Engineer: Binding a protein surface means displacing water, so a binder has to cover greasy side chains while giving buried polar groups new partners. Our target is an ArsR/SmtB family transcription factor from Bacillales.

Its sequence is: MNENIAKIASLISDTSRATILVHLMDGRAHPATKLAHVAKIKPQTASFHLNKLYEAQIVEVEKHGRHRYYKLTNHELAESLEKLLYIAPCEPIRSFKQAKANKKIQY

The starting minibinder is: HPFFYLNKKKFKKNMEKAKKNIKELALQFKKEKVELTRENFKEGFEILMDLNIYKFSYVLQGSGLSEDELMEFFYEYAKKVLENQ

This is the structural model for those sequences.
């Protein structure tokens, strides 16, 4: 049996999905609109990411009225993400002026 | 909830890592002769969060603060760092 850790890694490597996943790590159901807001993306983009996570069985959806709420299905994934956060290297700003200039160019 | 409350040690560690990033940013302001104002700090803080999305998202959620409140907390910390230089 091929356990494909690369598939899990690819799912968590996207910045928007990563932000969404971190917000879901409290184990509570969160509305899709809140997840879009915290990831600073449009609702349609958030729905795309949440659907990818849902299809991968990483999140589940609950309907409350007209709103969809998402939560992690896998407590062990949340614990694994937390451990990765613990060991992840910090990315410093080495020059404020250069970082500010780079931000203006990157769009 | 079990993730946040059972993991207070990990929250504290990630908060200290975030504070280290803020200290480094404050020192860059001093090194580059950039005045530490709330506006300049906010720009740097937003860039720093974008570089460290996981850590700052985790710290933000674990702190229970709004992004603006967390920014103000770190701004006050940055001021203390420079006062001690």
């Amino acid at each position: 049996m091929n356990e494909n850790i690369a598939k899990i890694a690819s799912l968590i490597s996207d910045t928007s999905r990563a932000t969404i996943l971190v917000h879901l790590m409290d184990g509570r159901a969160h509305p899709a609109t809140k997840l879009a807001h915290v990831a600073k993306i449009k609702p349609q983009t958030a729905s795309f990411h949440l659907n990818k996570l849902y299809e991968a069985q990483i999140v589940e959806v609950e309907k409350h009225g007209r709103h969809r709420y998402y939560k992690l299905t896998n407590h062990e994934l949340a614990e694994s993400l937390e451990k990765l956060l613990y060991i992840a290297p910090c990315e410093p700003i080495r020059s404020f002026k250069q970082a500010k200039a780079n931000k203006k160019i990157q769009y | 909830h079990p993730f946040f409350y059972l993991n207070k040690k990990k929250f504290k560690k990630n908060m200290e890592k975030a504070k280290k990033n803020i200290k480094e940013l404050a020192l860059q302001f001093k090194k580059e002769k950039v005045e530490l104002t709330r506006e300049n700090f906010k720009e740097g803080f937003e860039i720093l969060m974008d570089l460290n999305i996981y850590k700052f998202s985790y710290v933000l959620q674990g702190s229970g603060l709004s992004e603006d409140e967390l920014m103000e907390f770190f701004y006050e910390y940055a001021k203390k760092v420079l006062e001690n230089q």

Analyst: Every structure and every shift in binding here is computed, not measured. Each variant is made from the best design so far, the parent. The starting design has no reliable placement on the target.

Engineer: Do p.Glu24Trp and p.Leu48Phe, in the binder's first and second helices, weaken the interaction?

Analyst: Yes, they are predicted to weaken it, so neither is kept. Both add aromatic bulk, but without a trustworthy pose, contacts can't explain the loss.

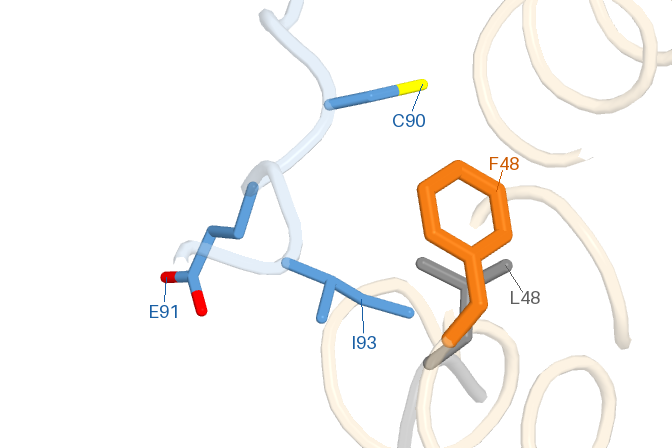
Binder swap p.Leu48Phe, with the old side chain gray, the new one orange, and target Cys90, Glu91 and Ile93 blue. Only one of the repeated predictions is pictured each time, with dashes for its possible hydrogen bonds; the text goes by what most predictions agree on, which may be fewer bonds.

Engineer: Any binding benefit from p.Lys10Gln with p.Glu32Leu?

Analyst: None; the pair is a predicted liability and is dropped. Each swap removes a charge from the first helix, though what those charges face is uncertain.

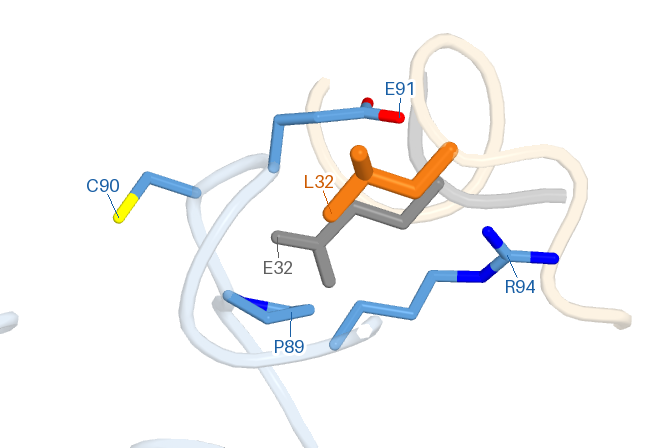
Swap p.Glu32Leu near target Pro89, Cys90, Glu91 and Arg94, with the parent overlaid on the new pose.

Engineer: True or false: p.Phe3Leu with p.Gln28Tyr would boost affinity.

Analyst: False; predicted affinity goes down, and the parent stays. The opening loop loses a ring and the first helix gains one, with the docking still unresolved.

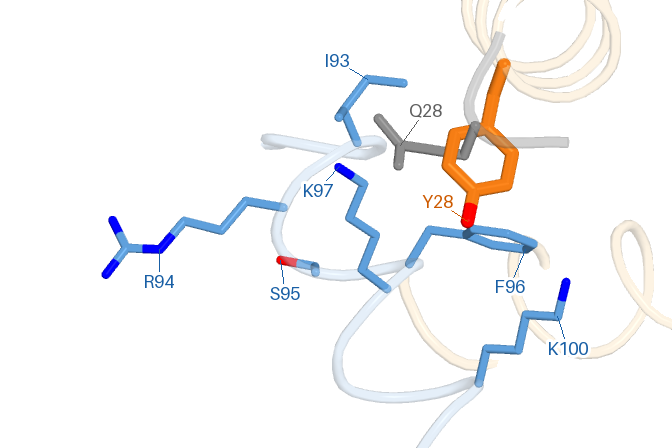
Swap p.Gln28Tyr with target Ile93 through Lys97 and Lys100.

Engineer: Would you expect p.Glu24Arg and p.Leu25Ala to loosen the binder's hold?

Analyst: Yes, the modelled hold loosens, so both are discarded. They reverse a charge and shrink a hydrophobic neighbour in the first helix. Either could be responsible.

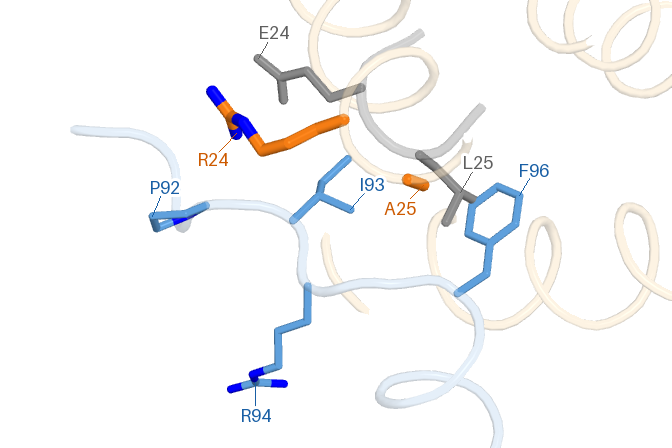
Swaps p.Leu25Ala and p.Glu24Arg with target Pro92, Ile93, Arg94 and Phe96.

Engineer: True or false: p.Asn14Gln with p.Glu67Ile makes this a weaker binder.

Analyst: False; predicted binding barely shifts, and the parent stands. A longer amide in the first helix and a hydrophobic replacement for an acid in the fourth leave the placement undefined.

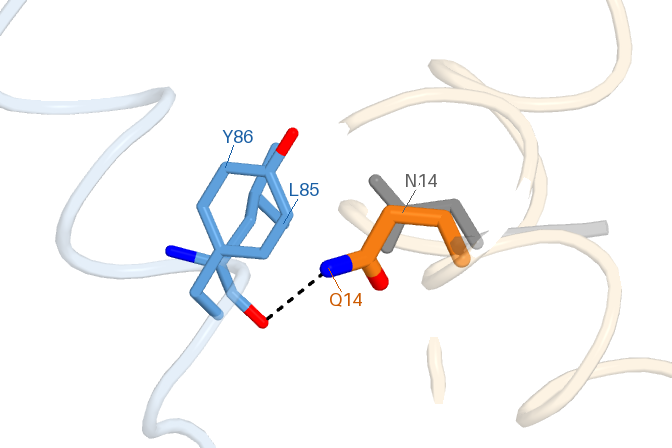
Swap p.Asn14Gln with target Leu85 and Tyr86.

Engineer: If the parent acquires p.Phe29Arg and p.Asn52His, which way does binding move?

Analyst: Downward, most likely, so neither carries forward. A first-helix aromatic becomes a cation and a loop amide becomes an imidazole, with no dependable contacts to interpret.

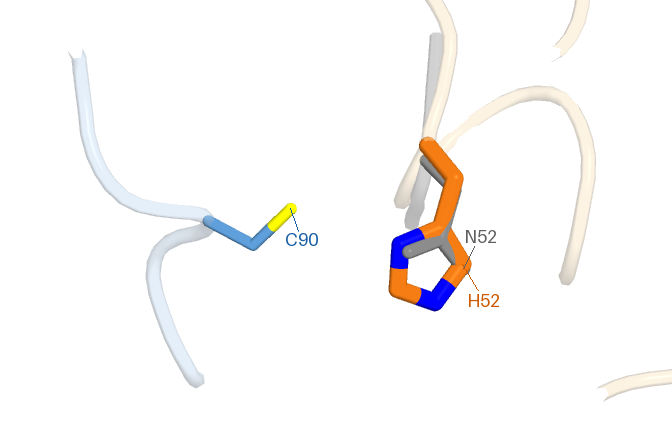
Swap p.Asn52His near target Cys90, with the parent overlaid on the new pose.

Engineer: Do p.Lys13Arg and p.Glu43Lys weaken the interaction?

Analyst: Yes, the computed interaction weakens, and the parent remains. The first-helix swap preserves a charge while the second-helix swap reverses one. The reversal is more drastic, but its effect isn't isolated.

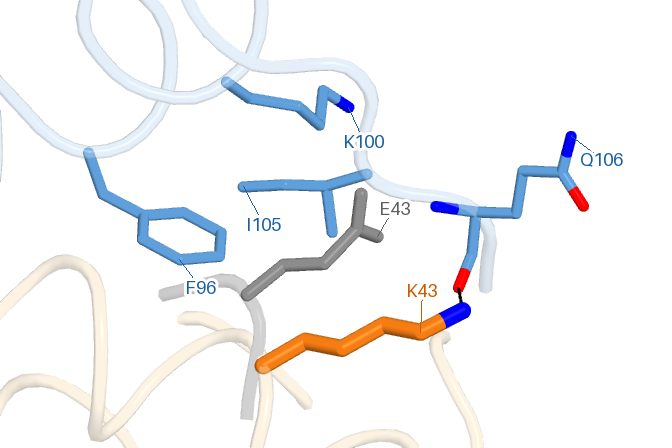
Swap p.Glu43Lys with target Phe96, Lys100, Ile105 and Gln106.

Engineer: Is anything gained from p.Glu32Ile with p.Tyr58Val?

Analyst: No, they are predicted to hurt binding and are dropped. Both introduce beta-branched residues, which helices tend to disfavor, into the first and third helices. Yet the variant with helix-friendly leucine at 32 also fares worse, so losing the glutamate itself may matter.

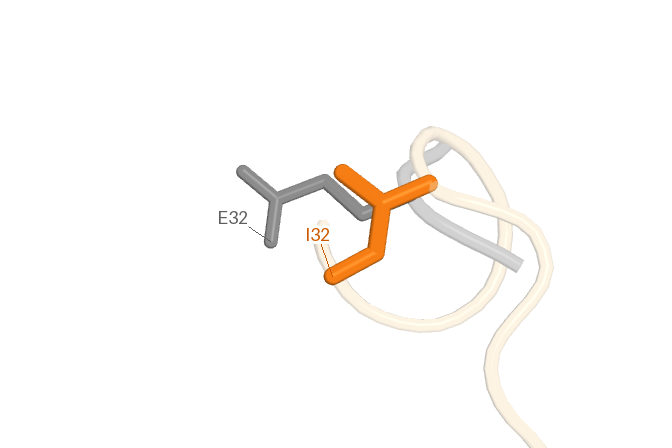
Swap p.Glu32Ile, with the parent overlaid on the new pose and no target residue close enough to draw.

Engineer: True or false: p.Phe29Trp with p.Ile53Trp would raise affinity.

Analyst: False; computed affinity falls, leaving the parent in place. Large indole rings in the first and third helices may be hard to accommodate, but the pose is too uncertain to tell.

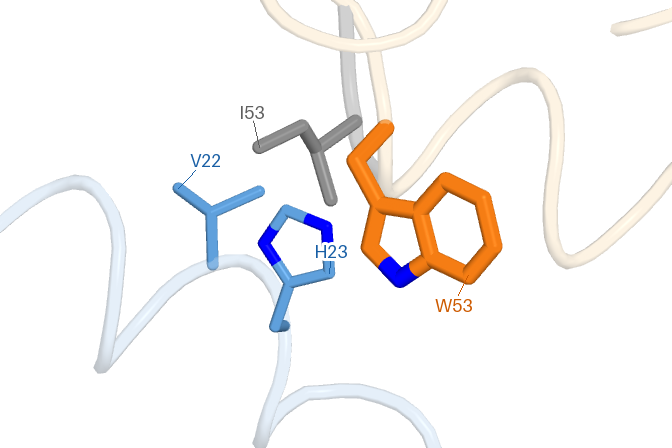
Swap p.Ile53Trp near target Val22 and His23, with the parent overlaid on the new pose.

Engineer: Would p.Phe3Asn and p.Leu25Ile loosen the hold?

Analyst: No, the predicted hold is about the same, and neither is adopted. A more polar opening loop and a reshaped first-helix side chain still give no clear binding mode.

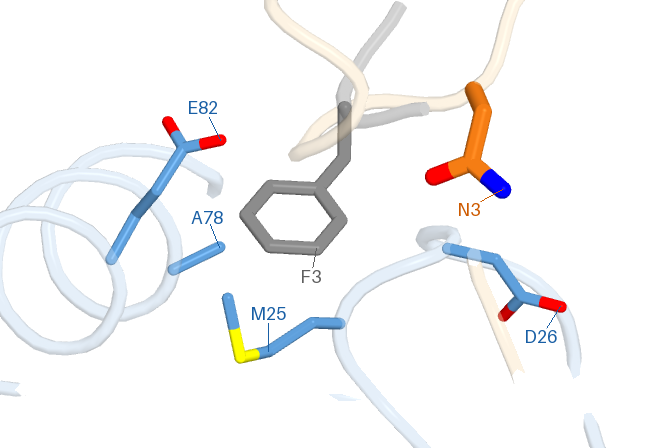
Swap p.Phe3Asn with target Met25, Asp26, Ala78 and Glu82.

Engineer: True or false: p.Gln28Arg with p.Glu67Leu weakens binding.

Analyst: False; modelled binding hardly moves, so the parent is unchanged. Both variants that replace binder Glu67 come out level, suggesting that this acid matters little while the docking is unsettled.

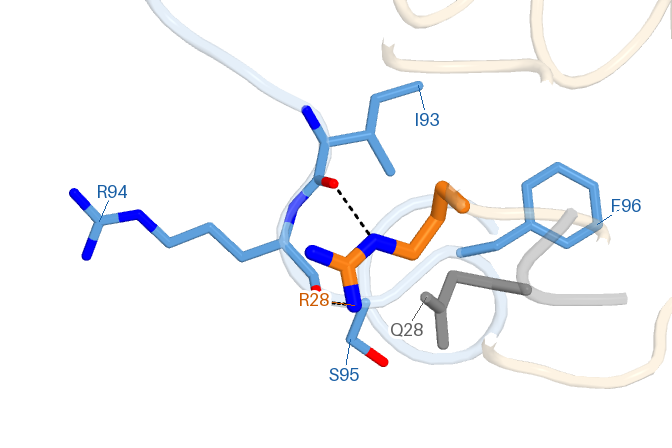
Swap p.Gln28Arg with target Ile93, Arg94, Ser95 and Phe96.

Engineer: Suppose the parent takes p.Phe4Trp and p.Leu25Ala. Where does binding go?

Analyst: Down, by prediction, and both are set aside. Alanine at binder position 25 accompanies two losses while isoleucine accompanies a level result, so bulk may help there. The larger ring in the opening loop could equally be at fault.

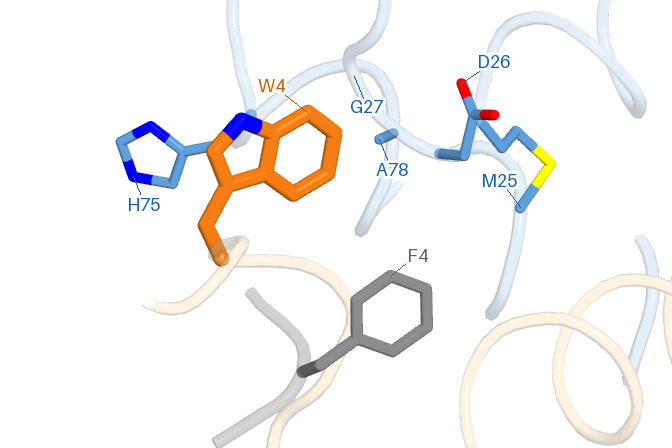
Swap p.Phe4Trp near target Met25, Asp26, Gly27, His75 and Ala78, with the parent overlaid on the new pose.

Engineer: Do p.Phe4Ser and p.Tyr54Leu weaken the interaction?

Analyst: No, the predicted interaction tightens greatly, and this variant becomes the parent. The old aromatics have no assignable contacts, but the binder now takes a definite position. Its loop residue Ser4 lies against target Asp26, and Leu54, in the third helix, nestles against target Ala18 and Thr19.

A small polar residue plausibly suits the acidic loop, and leucine may fit the target helix where tyrosine is too bulky. The swaps arrive together, so neither gets sole credit.

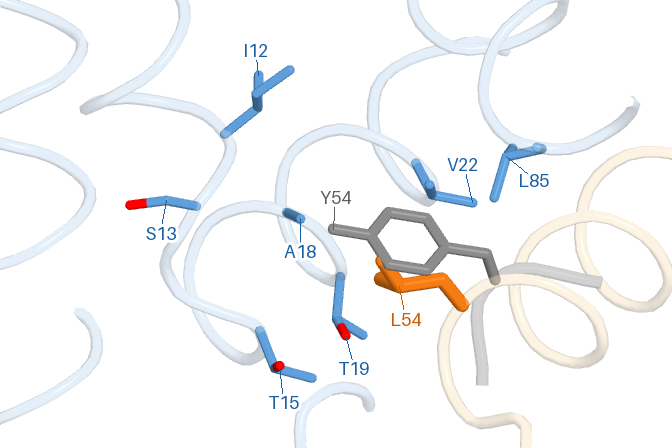
Swap p.Tyr54Leu with target residues including Thr15, Ala18, Thr19, Val22 and Leu85.

Engineer: Any benefit from p.Asp50Phe with p.Asn52Leu?

Analyst: None; they are a large predicted liability and are rejected. In the parent, second-helix Asp50 only grazes target Lys103, while loop residue Asn52 rests against target Glu91 and hydrogen-bonds to its backbone. With both swaps, the reliable pose disappears.

Leucine's side chain cannot make that bond, a plausible cause. The earlier histidine variant also loses, so the small amide may be preferred, though both results involve a second swap.

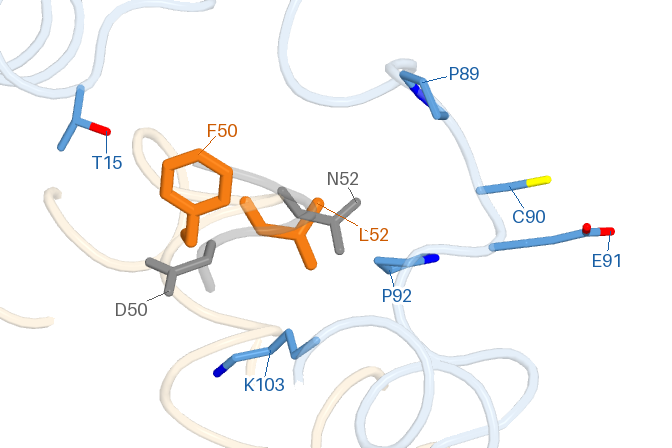
Swaps p.Asn52Leu and p.Asp50Phe with target Thr15, Pro89 through Pro92 and Lys103.

Engineer: True or false: p.Leu6Phe with p.Gln61Val would boost affinity.

Analyst: True, predicted affinity rises sharply, and both join the parent. In the opening loop, Phe6 meets target Met25 as leucine does, perhaps offering the thioether a broader surface. In the third helix, Val61 stays against target His23 but gives up glutamine's hydrogen bond to that residue's backbone.

Elsewhere, binder Asn14 gains contact with target Leu85, and binder Glu46 forms a salt bridge with target Lys103. The local contacts don't explain so large a gain; the whole interface may seat better.

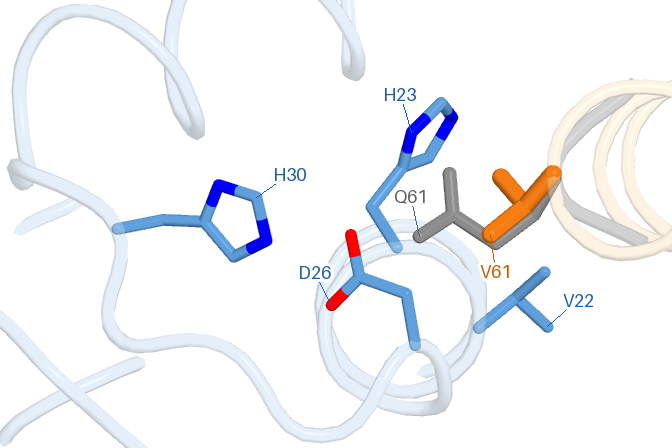
Swap p.Gln61Val with target Val22, His23, Asp26 and His30.

Engineer: Would you expect p.Asn14Leu and p.Ser57Gln to loosen the hold?

Analyst: No, the modelled hold tightens, and both are kept. First-helix Leu14 loses asparagine's hydrogen bonds to the backbone of target Glu82 and Tyr86, but still lies against Leu85 and Tyr86, which probably suit a hydrophobic partner. In the third helix, Ser57 only skims target Thr19, Val22 and His23, whereas the longer Gln57 presses on Thr19 and hydrogen-bonds to His23. Either swap could drive the gain.

Binder Phe6 also reaches target Asp26, and Leu54 reaches target Thr15. Binder Lys55 moves its hydrogen bond from the backbone of target Leu85 to that of Ala88, which binder Lys17 releases.

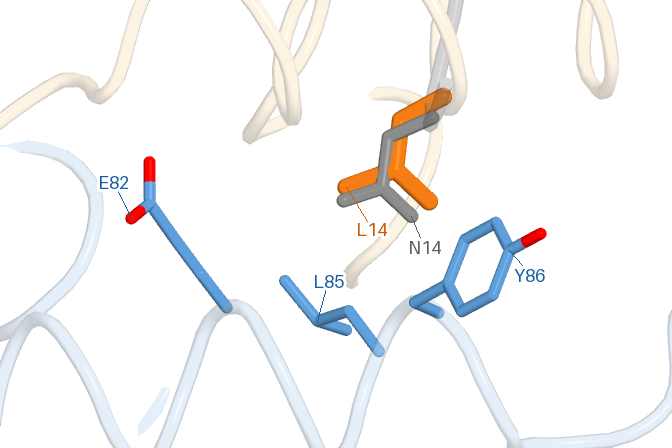
Swap p.Asn14Leu with target Glu82, Leu85 and Tyr86.

Engineer: Which design comes out best overall?

Analyst: The one carrying p.Phe4Ser, p.Leu6Phe, p.Asn14Leu, p.Tyr54Leu, p.Ser57Gln and p.Gln61Val. It is predicted to bind far better than the start, with a confidently modelled interface.

Its sequence is: HPFSYFNKKKFKKLMEKAKKNIKELALQFKKEKVELTRENFKEGFEILMDLNILKFQYVLVGSGLSEDELMEFFYEYAKKVLENQ

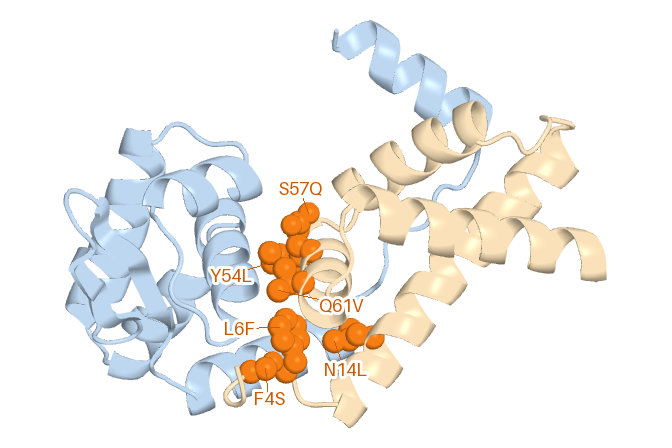
The final complex, with the target pale blue, the binder pale orange and side chains that differ from the start as orange spheres.

Engineer: So what does this target want from a binder?

Analyst: The predictions favor aliphatic side chains against its helices: Leu54 by target Ala18 and Thr19, Val61 by Val22 and His23, and Leu14 by Leu85 and Tyr86. Gln57 adds a polar group long enough to reach target His23. Around target Met25 and Asp26, they favor a small Ser4 beside aromatic Tyr5 and Phe6. Binder Tyr58 also covers Met25 and hydrogen-bonds to target Glu82.

Further along, the amide of binder Asn52 holds the backbone of target Glu91, aromatic Phe29 meets target Phe96, and Glu32 hydrogen-bonds along target Ser95 to Lys97. The binder's acids Glu43 and Glu46 pair with target Lys100 and Lys103.

The predictions argue against making binder positions 32 or 52 greasy, reversing the charge at 43, replacing Phe29 or Tyr58, and adding tryptophan for bulk. All of this rests on paired swaps, so each single-position preference remains an inference.